# Changing a nanobody against 3-hydroxyacyl-CoA dehydrogenase

The target is 3-hydroxyacyl-CoA dehydrogenase from Actinomycetes.

Target sequence: MTLTNQVATDQPDPAKFFAEICAAYVEVLAGLRRPEQLARWLSDGAYYDVCQRYRRGARQRQLTGTNHRPEIVLRTTKTFLTDKNAYQGVVILQISGAVKAVSVRAELIHERFRITELVLISS

Starting nanobody, numbered sequentially: QLQLVESGGGLVQAGGSLRLSCTASGSTFSMGWFRQGPGKEREFVAYIYSLLGDPYYADSVKGRFTISRDNAKNTLYLQMNSLKSEDTAVYYCAAQPLYTDGVIVWGKGTRVTVSS

Predicted complex (target, then binder):
């Protein structure tokens, strides 16, 4: 991440976008947000993976019988340009007191990010 | 450093509508509304991400309240329709700055009173 860019003020900030999509992904896993709400930002493969994990989470929620909104707090976001128009990021979230990391891969296509990988790193 | 300025509160009859505004002085990760009714703890109402734009609502306000955001003006809105007496509260704008570790910034609040 460089501190010296600021030419295109209308373009999405990689850190801002990654933070939001990762937090929304955690909400999907918790059953608070449907995967379809993220679909426009995801590659087909990433969307399939998110849907599969949403489905798994729904089974677990049925078994526990609770559906509470977790407290989600952004701790930090790191982003790296890894290739021409390819980015990797790590978003650190505090979820109901536990610190978790989400790894993100994305492509910048026509000034719009497309997420190709989202991985919540288990503790 | 992030500052939030709320407006739009007031007195309204049950069944009526009101629109709250909150202007942020800088970039945010998320913005939302909370409220505190008389003798109650502060409770979540709604929030929205700045880029994704997909809102999330507390069950008690779904279908009646609409949160939206004007990114060009850094302004958050809460359209409140079909107001009930239990919606009477001080409404607080809250935001999480993007580059500040774990900090949540609160507005001073705007009072909404729903009379029957």
């Amino acid at each position: 991440m460089t501190l010296t860019n600021q030419v295109a003020t209308d373009q999405p900030d990689p850190a801002k976008f990654f933070a939001e999509i990762c937090a929304a992904y955690v909400e999907v896993l918790a059953g608070l947000r449907r995967p379809e709400q993220l679909a426009r930002w995801l590659s087909d493969g990433a969307y399939y993976d998110v849907c599969q994990r949403y489905r798994r989470g729904a089974r677990q929620r049925q078994l526990t019988g609770t559906n509470h909104r977790p407290e989600i707090v952004l701790r930090t976001t790191k982003t790296f340009l890894t290739d021409k128009n390819a980015y990797q990021g790590v978003v650190i979230l505090q979820i109901s007191g536990a610190v978790k990391a989400v790894s993100v891969r994305a492509e910048l296509i026509h000034e719009r990010f497309r997420i190709t990988e989202l991985v919540l790193i288990s503790s | 450093q992030l500052q939030l300025v709320e407006s739009g509160g007031g007195l309204v009859q049950a069944g009526g509508s009101l629109r709250l505004s909150c202007t942020a002085s800088g970039s945010t990760f998320s913005m939302g509304w909370f409220r505190q009714g008389p003798g109650k703890e502060r409770e979540f109402v709604a929030y929205i991400y700045s880029l994704l734009g997909d809102p999330y609502y507390a069950d008690s306000v779904k279908g009646r309240f609409t949160i939206s955001r004007d990114n060009a003006k850094n302004t958050l809105y809460l359209q409140m329709n079909s107001l009930k007496s239990e919606d009477t509260a001080v409404y607080y704008c809250a935001a999480q700055p993007l580059y500040t570790d774990g900090v949540i910034v609160w507005g001073k609040g705007t009072r909404v009173t729903v009379s029957s």

All structures and outcomes here are computed predictions, not laboratory measurements.

## Leu52Tyr and Leu98Asp

Are Leu52Tyr and Leu98Asp favourable changes to the binder? No, predicted binding is far weaker, so the starting design remains the incumbent, or best so far.

Leu52 rests against the target's Glu20, Ile21 and Trp41, and Leu98 against its Lys16. The variant has no reliable pose, so contacts cannot show whether added bulk or charge is responsible.

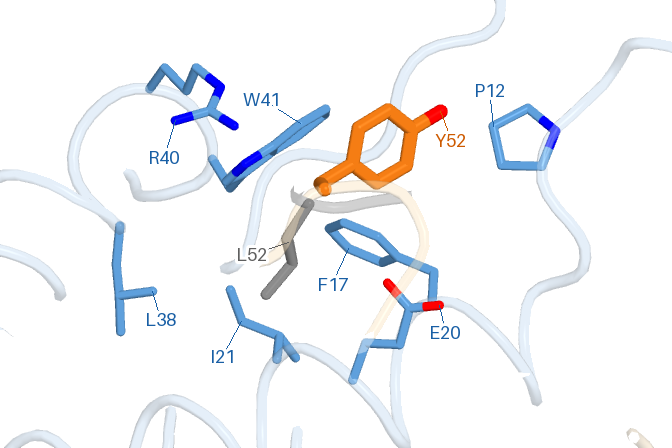
Leu52Tyr overlaid on the earlier pose, with the old side chain gray, the new orange, and target residues including Ile21 and Trp41 blue. Each close-up shows one of several predicted models, with close polar atoms joined by dashes; the text follows the consensus of the predictions, so the two can differ.

## Ser50Ala and Gln96Asp

Does the Ser50Ala and Gln96Asp variant bind more tightly? No, modelled binding is much weaker.

Ser50 hydrogen-bonds to target Lys16 and Glu20, and Gln96 to the backbone of target Leu74. Alanine lacks the hydroxyl and aspartate the amide donor. Either loss could matter, but the variant cannot be placed confidently.

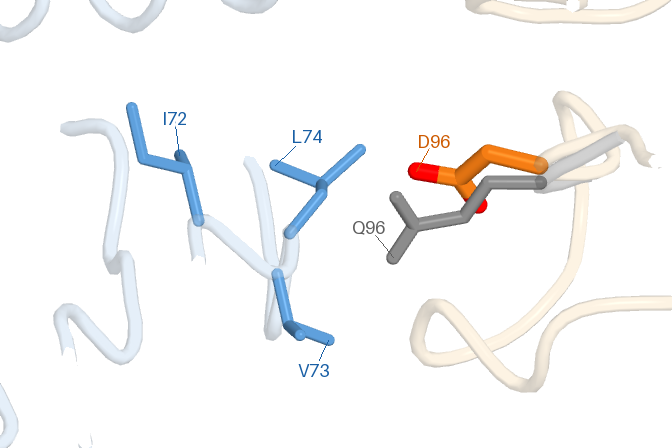
Gln96Asp overlaid on the earlier pose, beside target Ile72, Val73 and Leu74.

## Ser50Trp and Asp54Phe

What do Ser50Trp and Asp54Phe do? They greatly enhance predicted binding, and both are carried forward.

Trp50 gives up serine's side-chain hydrogen bonds but keeps its backbone bond to target Glu20. Phe54 trades a salt bridge with target Arg40 for packing against Ala24, Leu38 and Trp41, while binder Pro55 gains a backbone bond to target Arg33. Covering this nonpolar patch plausibly helps, though the trial cannot separate the changes.

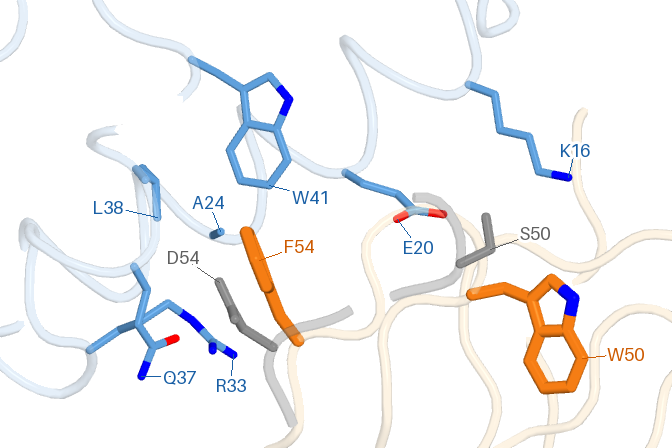
Ser50Trp and Asp54Phe with target Glu20, Ala24, Leu38 and Trp41.

## Tyr99Asp

Is Tyr99Asp favourable? No, it is predicted to be highly unfavourable.

Tyr99 hydrogen-bonds to target Asp13. A second aspartate might repel that partner, although no dependable pose emerges to show it.

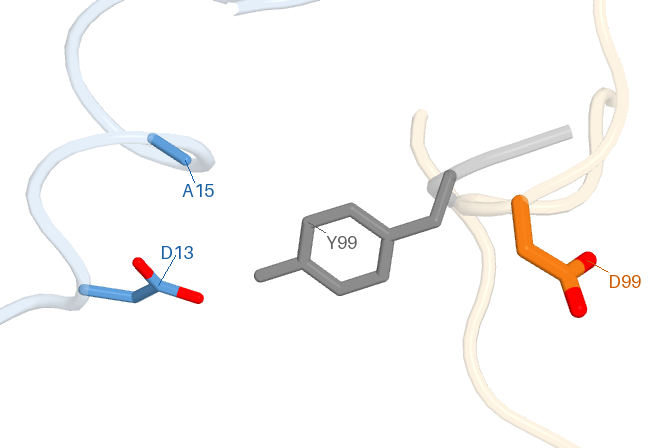
Tyr99Asp overlaid on the earlier pose, near target Asp13 and Ala15.

## Gly102Arg

Does Gly102Arg tighten binding? No, computed binding is weaker.

Glycine's backbone bond to target Leu74 disappears, and arginine only grazes the neighbouring Val73. Binder Tyr99 also loses its bond to target Asp13, so the long side chain seems to offer little compensation.

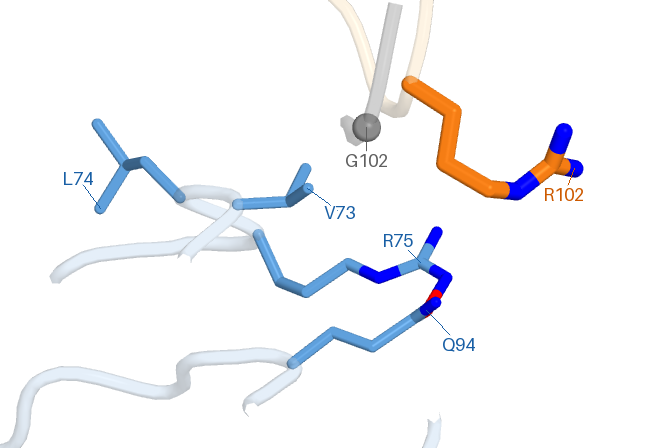
Gly102Arg beside target Val73, Leu74 and Arg75.

## Phe54Asp

What does Phe54Asp do to binding? It severely impairs it in the prediction.

The ring covering target Ala24, Leu38 and Trp41 is removed, and the pose becomes uncertain. Since Trp50 stays, this reversal suggests that position 54 supplies much of the earlier gain.

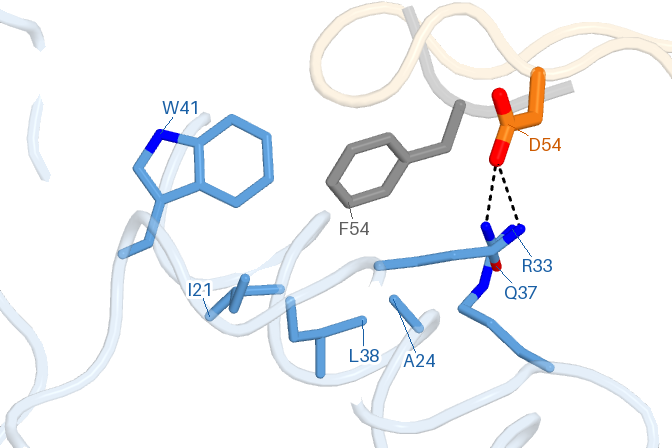
Phe54Asp with target Ala24, Leu38 and Trp41.

## Tyr56Trp

Would you call Tyr56Trp favourable? The prediction is that it is unfavourable.

Tryptophan keeps tyrosine's contacts with target Leu32 and Arg69 and adds Arg33, while binder Phe54 reaches target Gln37. These added contacts do not explain the decline.

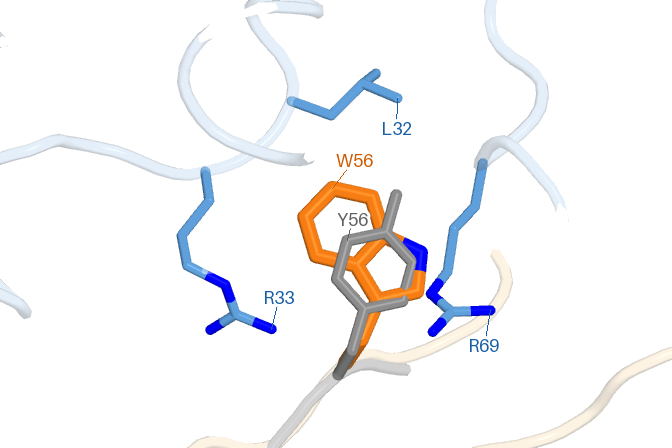
Tyr56Trp among target Leu32, Arg33 and Arg69.

## Phe54Leu

Does the Phe54Leu variant bind more tightly than the incumbent? Yes, it is predicted to, and Leu54 is kept.

Where phenylalanine touches target Ala24, Leu38 and Trp41, leucine touches only Trp41. A smaller nonpolar group may fit more comfortably, but contacts alone do not account for the gain.

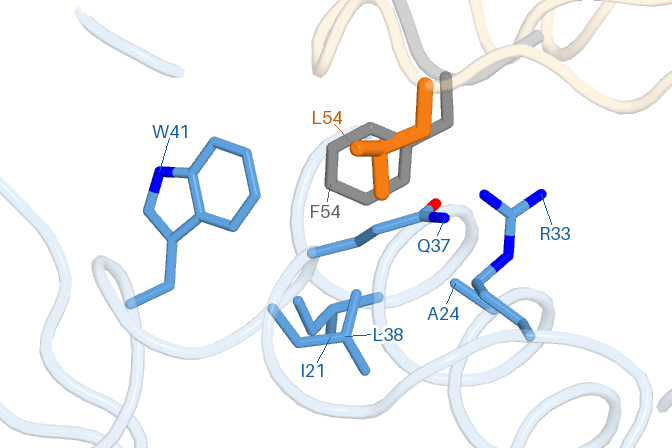
Phe54Leu with target Ala24, Leu38 and Trp41.

## Gln96Phe

How does Gln96Phe affect binding? It sharply impairs modelled binding.

Gln96 lies against target Val73 and hydrogen-bonds to the backbone of Ile72 and Leu74. Phenylalanine cannot make those bonds and finds no lasting contact. The pose shifts, and binder Phe29 leaves target Ala19, Glu20 and Ala23, suggesting that glutamine helps position the nanobody.

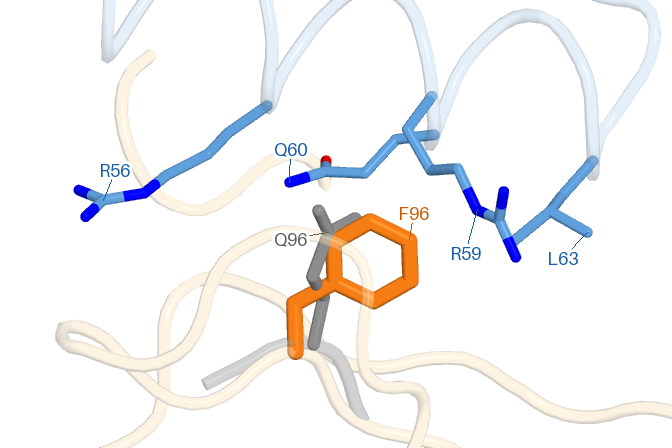
Gln96Phe with the old binder overlaid on the new pose, near target Arg56, Arg59, Gln60 and Leu63.

## Tyr49His and Leu52His

Are Tyr49His and Leu52His favourable together? No, predicted binding falls steeply.

Tyr49 lies along target Glu20, Ala23 and Ala24 and hydrogen-bonds to Glu27. Leu52 meets target Phe17, Ile21 and Trp41. Polar histidines probably cover this surface poorly, but no trustworthy pose results and neither change is isolated.

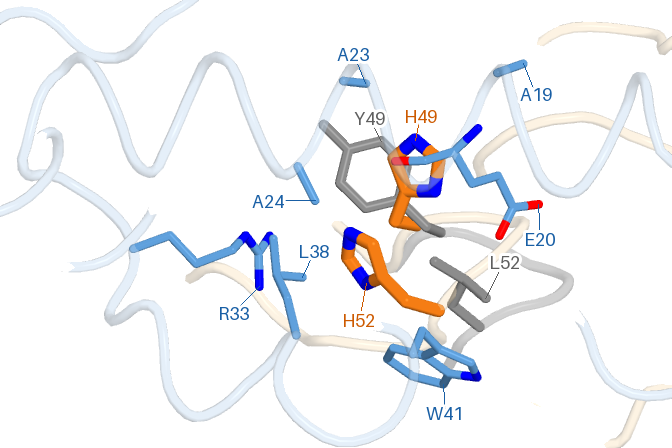
Tyr49His and Leu52His overlaid on the earlier pose, with target Glu20, Ala24 and Trp41.

## Ser30Arg

Does Ser30Arg give a tighter binder? Yes, computed binding improves, and Arg30 joins the incumbent.

Serine makes no persistent contact, whereas arginine hydrogen-bonds to the backbone of target Ile72, replacing binder Gln96 there. Its reach probably helps. Binder Ser27 also gains a bond to target Lys16, and binder Tyr47 settles against target Glu27.

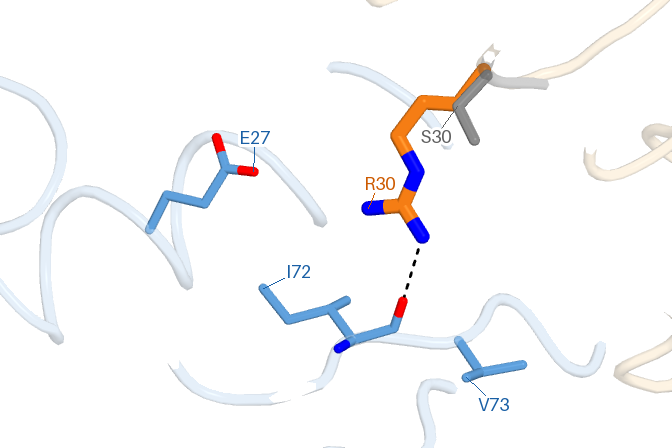
Ser30Arg with target Glu27, Ile72 and Val73.

## Tyr49Asn and Leu51Gly

What follows from Tyr49Asn and Leu51Gly? Predicted binding is greatly impaired.

Asn49 loses the bond to target Glu27 and merely brushes Glu20 and Ala24. Gly51 retains its backbone bond to target Glu20 but loses leucine's packing against Lys16 and Phe17. Binder Ser27 and Trp50 lose hydrogen bonds too. Together these losses apparently outweigh a new salt bridge from Arg30 to target Glu27.

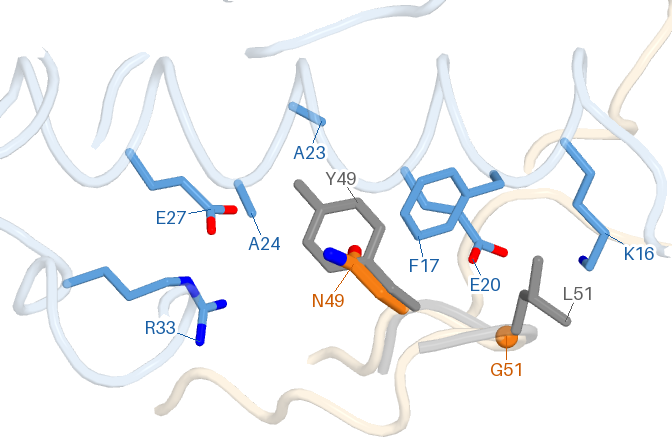
Tyr49Asn and Leu51Gly with target Lys16, Phe17, Glu20 and Glu27.

## Arg30Asn

Is Arg30Asn a favourable change? No, modelled binding weakens.

The bond to target Ile72 vanishes, and asparagine finds no stable partner. Like serine, it appears too short to span the gap.

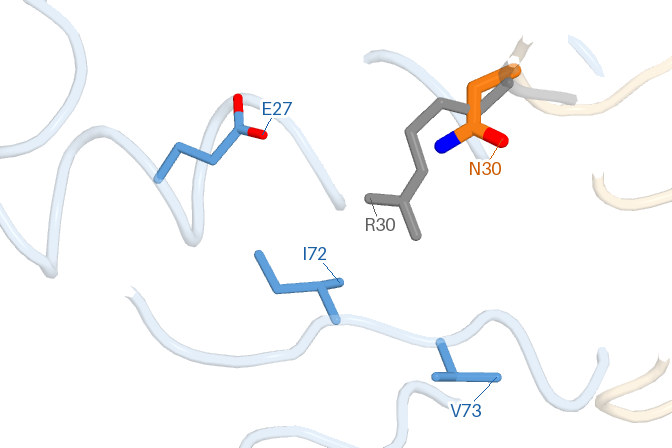
Arg30Asn with target Glu27, Ile72 and Val73.

## Leu54Asp

Does the Leu54Asp variant bind more tightly? No, it is expected to bind far more weakly.

Aspartate restores the salt bridge with target Arg40 but surrenders leucine's packing against Arg33 and Trp41. Nonpolar cover seems worth more here than charge pairing.

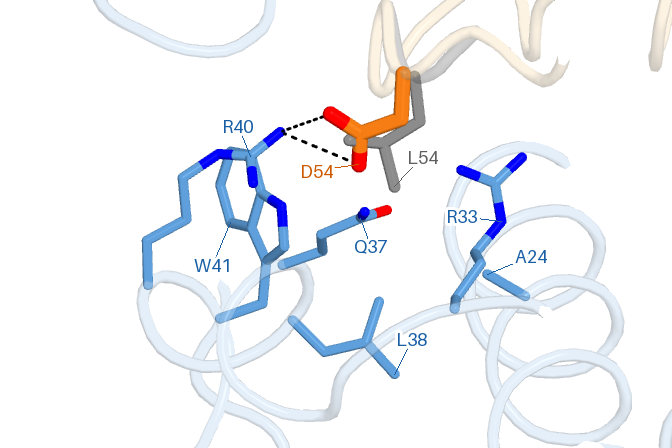
Leu54Asp with target Arg33, Arg40 and Trp41.

## Tyr49Leu and Pro55Ile

What is the effect of Tyr49Leu and Pro55Ile? They impair predicted binding.

Leu49 still touches target Glu20 and Ala24 but loses Ala23 and the hydrogen bond to Glu27. Ile55 preserves proline's backbone bond to target Arg33. This points toward position 49, though losing proline's rigidity could also matter.

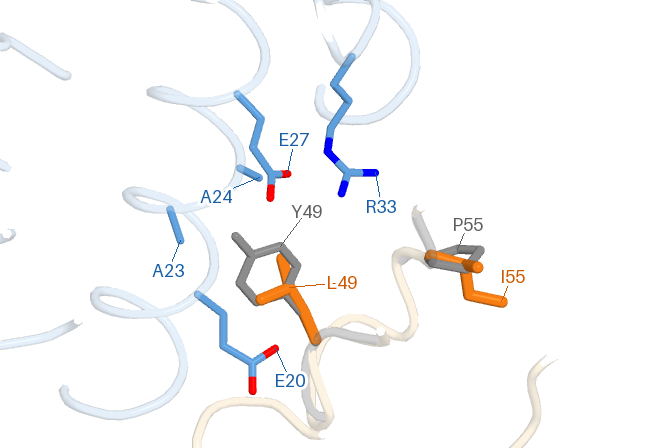
Tyr49Leu and Pro55Ile with target Glu20, Ala24, Glu27 and Arg33.

## Leu54Ser

Does Leu54Ser favour binding? No, it is computed to be unfavourable.

A backbone bond to target Arg33 replaces packing against Arg33 and Trp41. Small, polar serine probably leaves the patch exposed, though it costs less than charged aspartate.

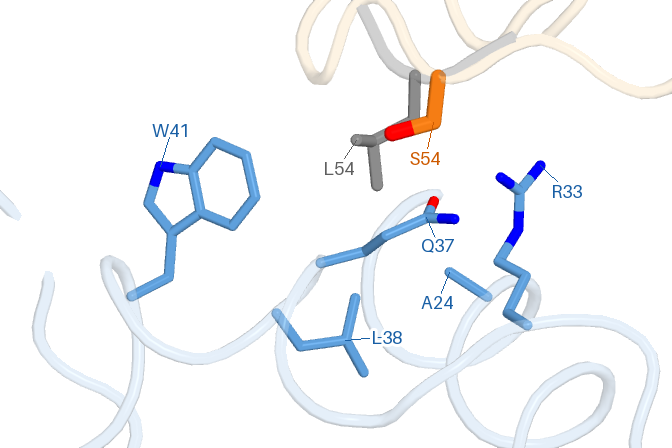
Leu54Ser with target Arg33 and Trp41.

## Gly102Asn

Does Gly102Asn make binding tighter? No, predicted binding is essentially unchanged, so glycine stays.

Asparagine loses the backbone bond to target Leu74 but rests against Val73, which arginine only grazed. That packing may offset both this loss and the lost contacts of binder Ser27 with target Lys16 and binder Gln96 with target Leu74's surface.

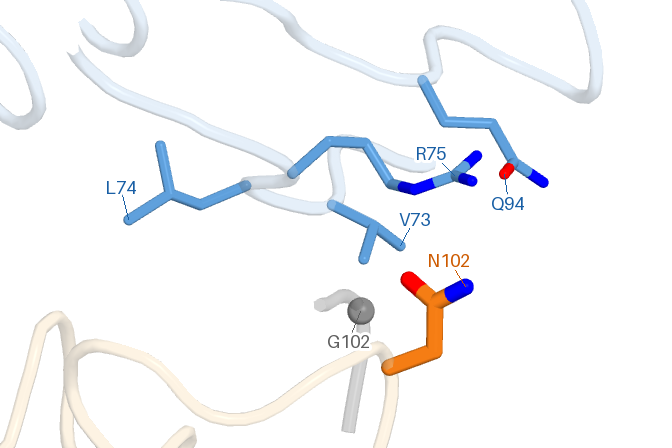
Gly102Asn beside target Val73, Leu74 and Arg75.

## The resulting design and what the target wants

The best design carries Ser30Arg, Ser50Trp and Asp54Leu. It has a confidently modelled interface and is predicted to bind far better than the start.

Final sequence: QLQLVESGGGLVQAGGSLRLSCTASGSTFRMGWFRQGPGKEREFVAYIYWLLGLPYYADSVKGRFTISRDNAKNTLYLQMNSLKSEDTAVYYCAAQPLYTDGVIVWGKGTRVTVSS

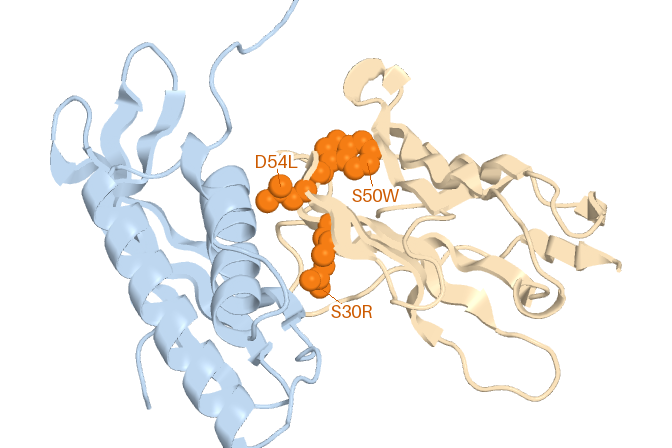
The final complex, with the target pale blue, the binder pale orange and changed side chains as orange spheres.

Along the target's helices, the predictions favour nonpolar cover. The clearest case is binder position 54, beside target Trp41, where leucine beats phenylalanine and polar residues fare poorly. They also favour keeping binder Tyr49, which both packs and bonds to target Glu27, along with binder Leu51 and Leu52, although that evidence comes from paired changes. Trp50's own contribution is unresolved.

Along the target strand from Ile72 to Leu74, the predictions favour hydrogen-bond donors long enough to reach the backbone, namely binder Arg30 and Gln96. Elsewhere on the binder, they prefer tyrosine at 56 and 99 and accept glycine or asparagine at 102.

They disfavour aspartate at 54 or 99, a short side chain at 30, phenylalanine at 96, tryptophan at 56 and arginine at 102. An added contact or salt bridge does not by itself mean better predicted binding.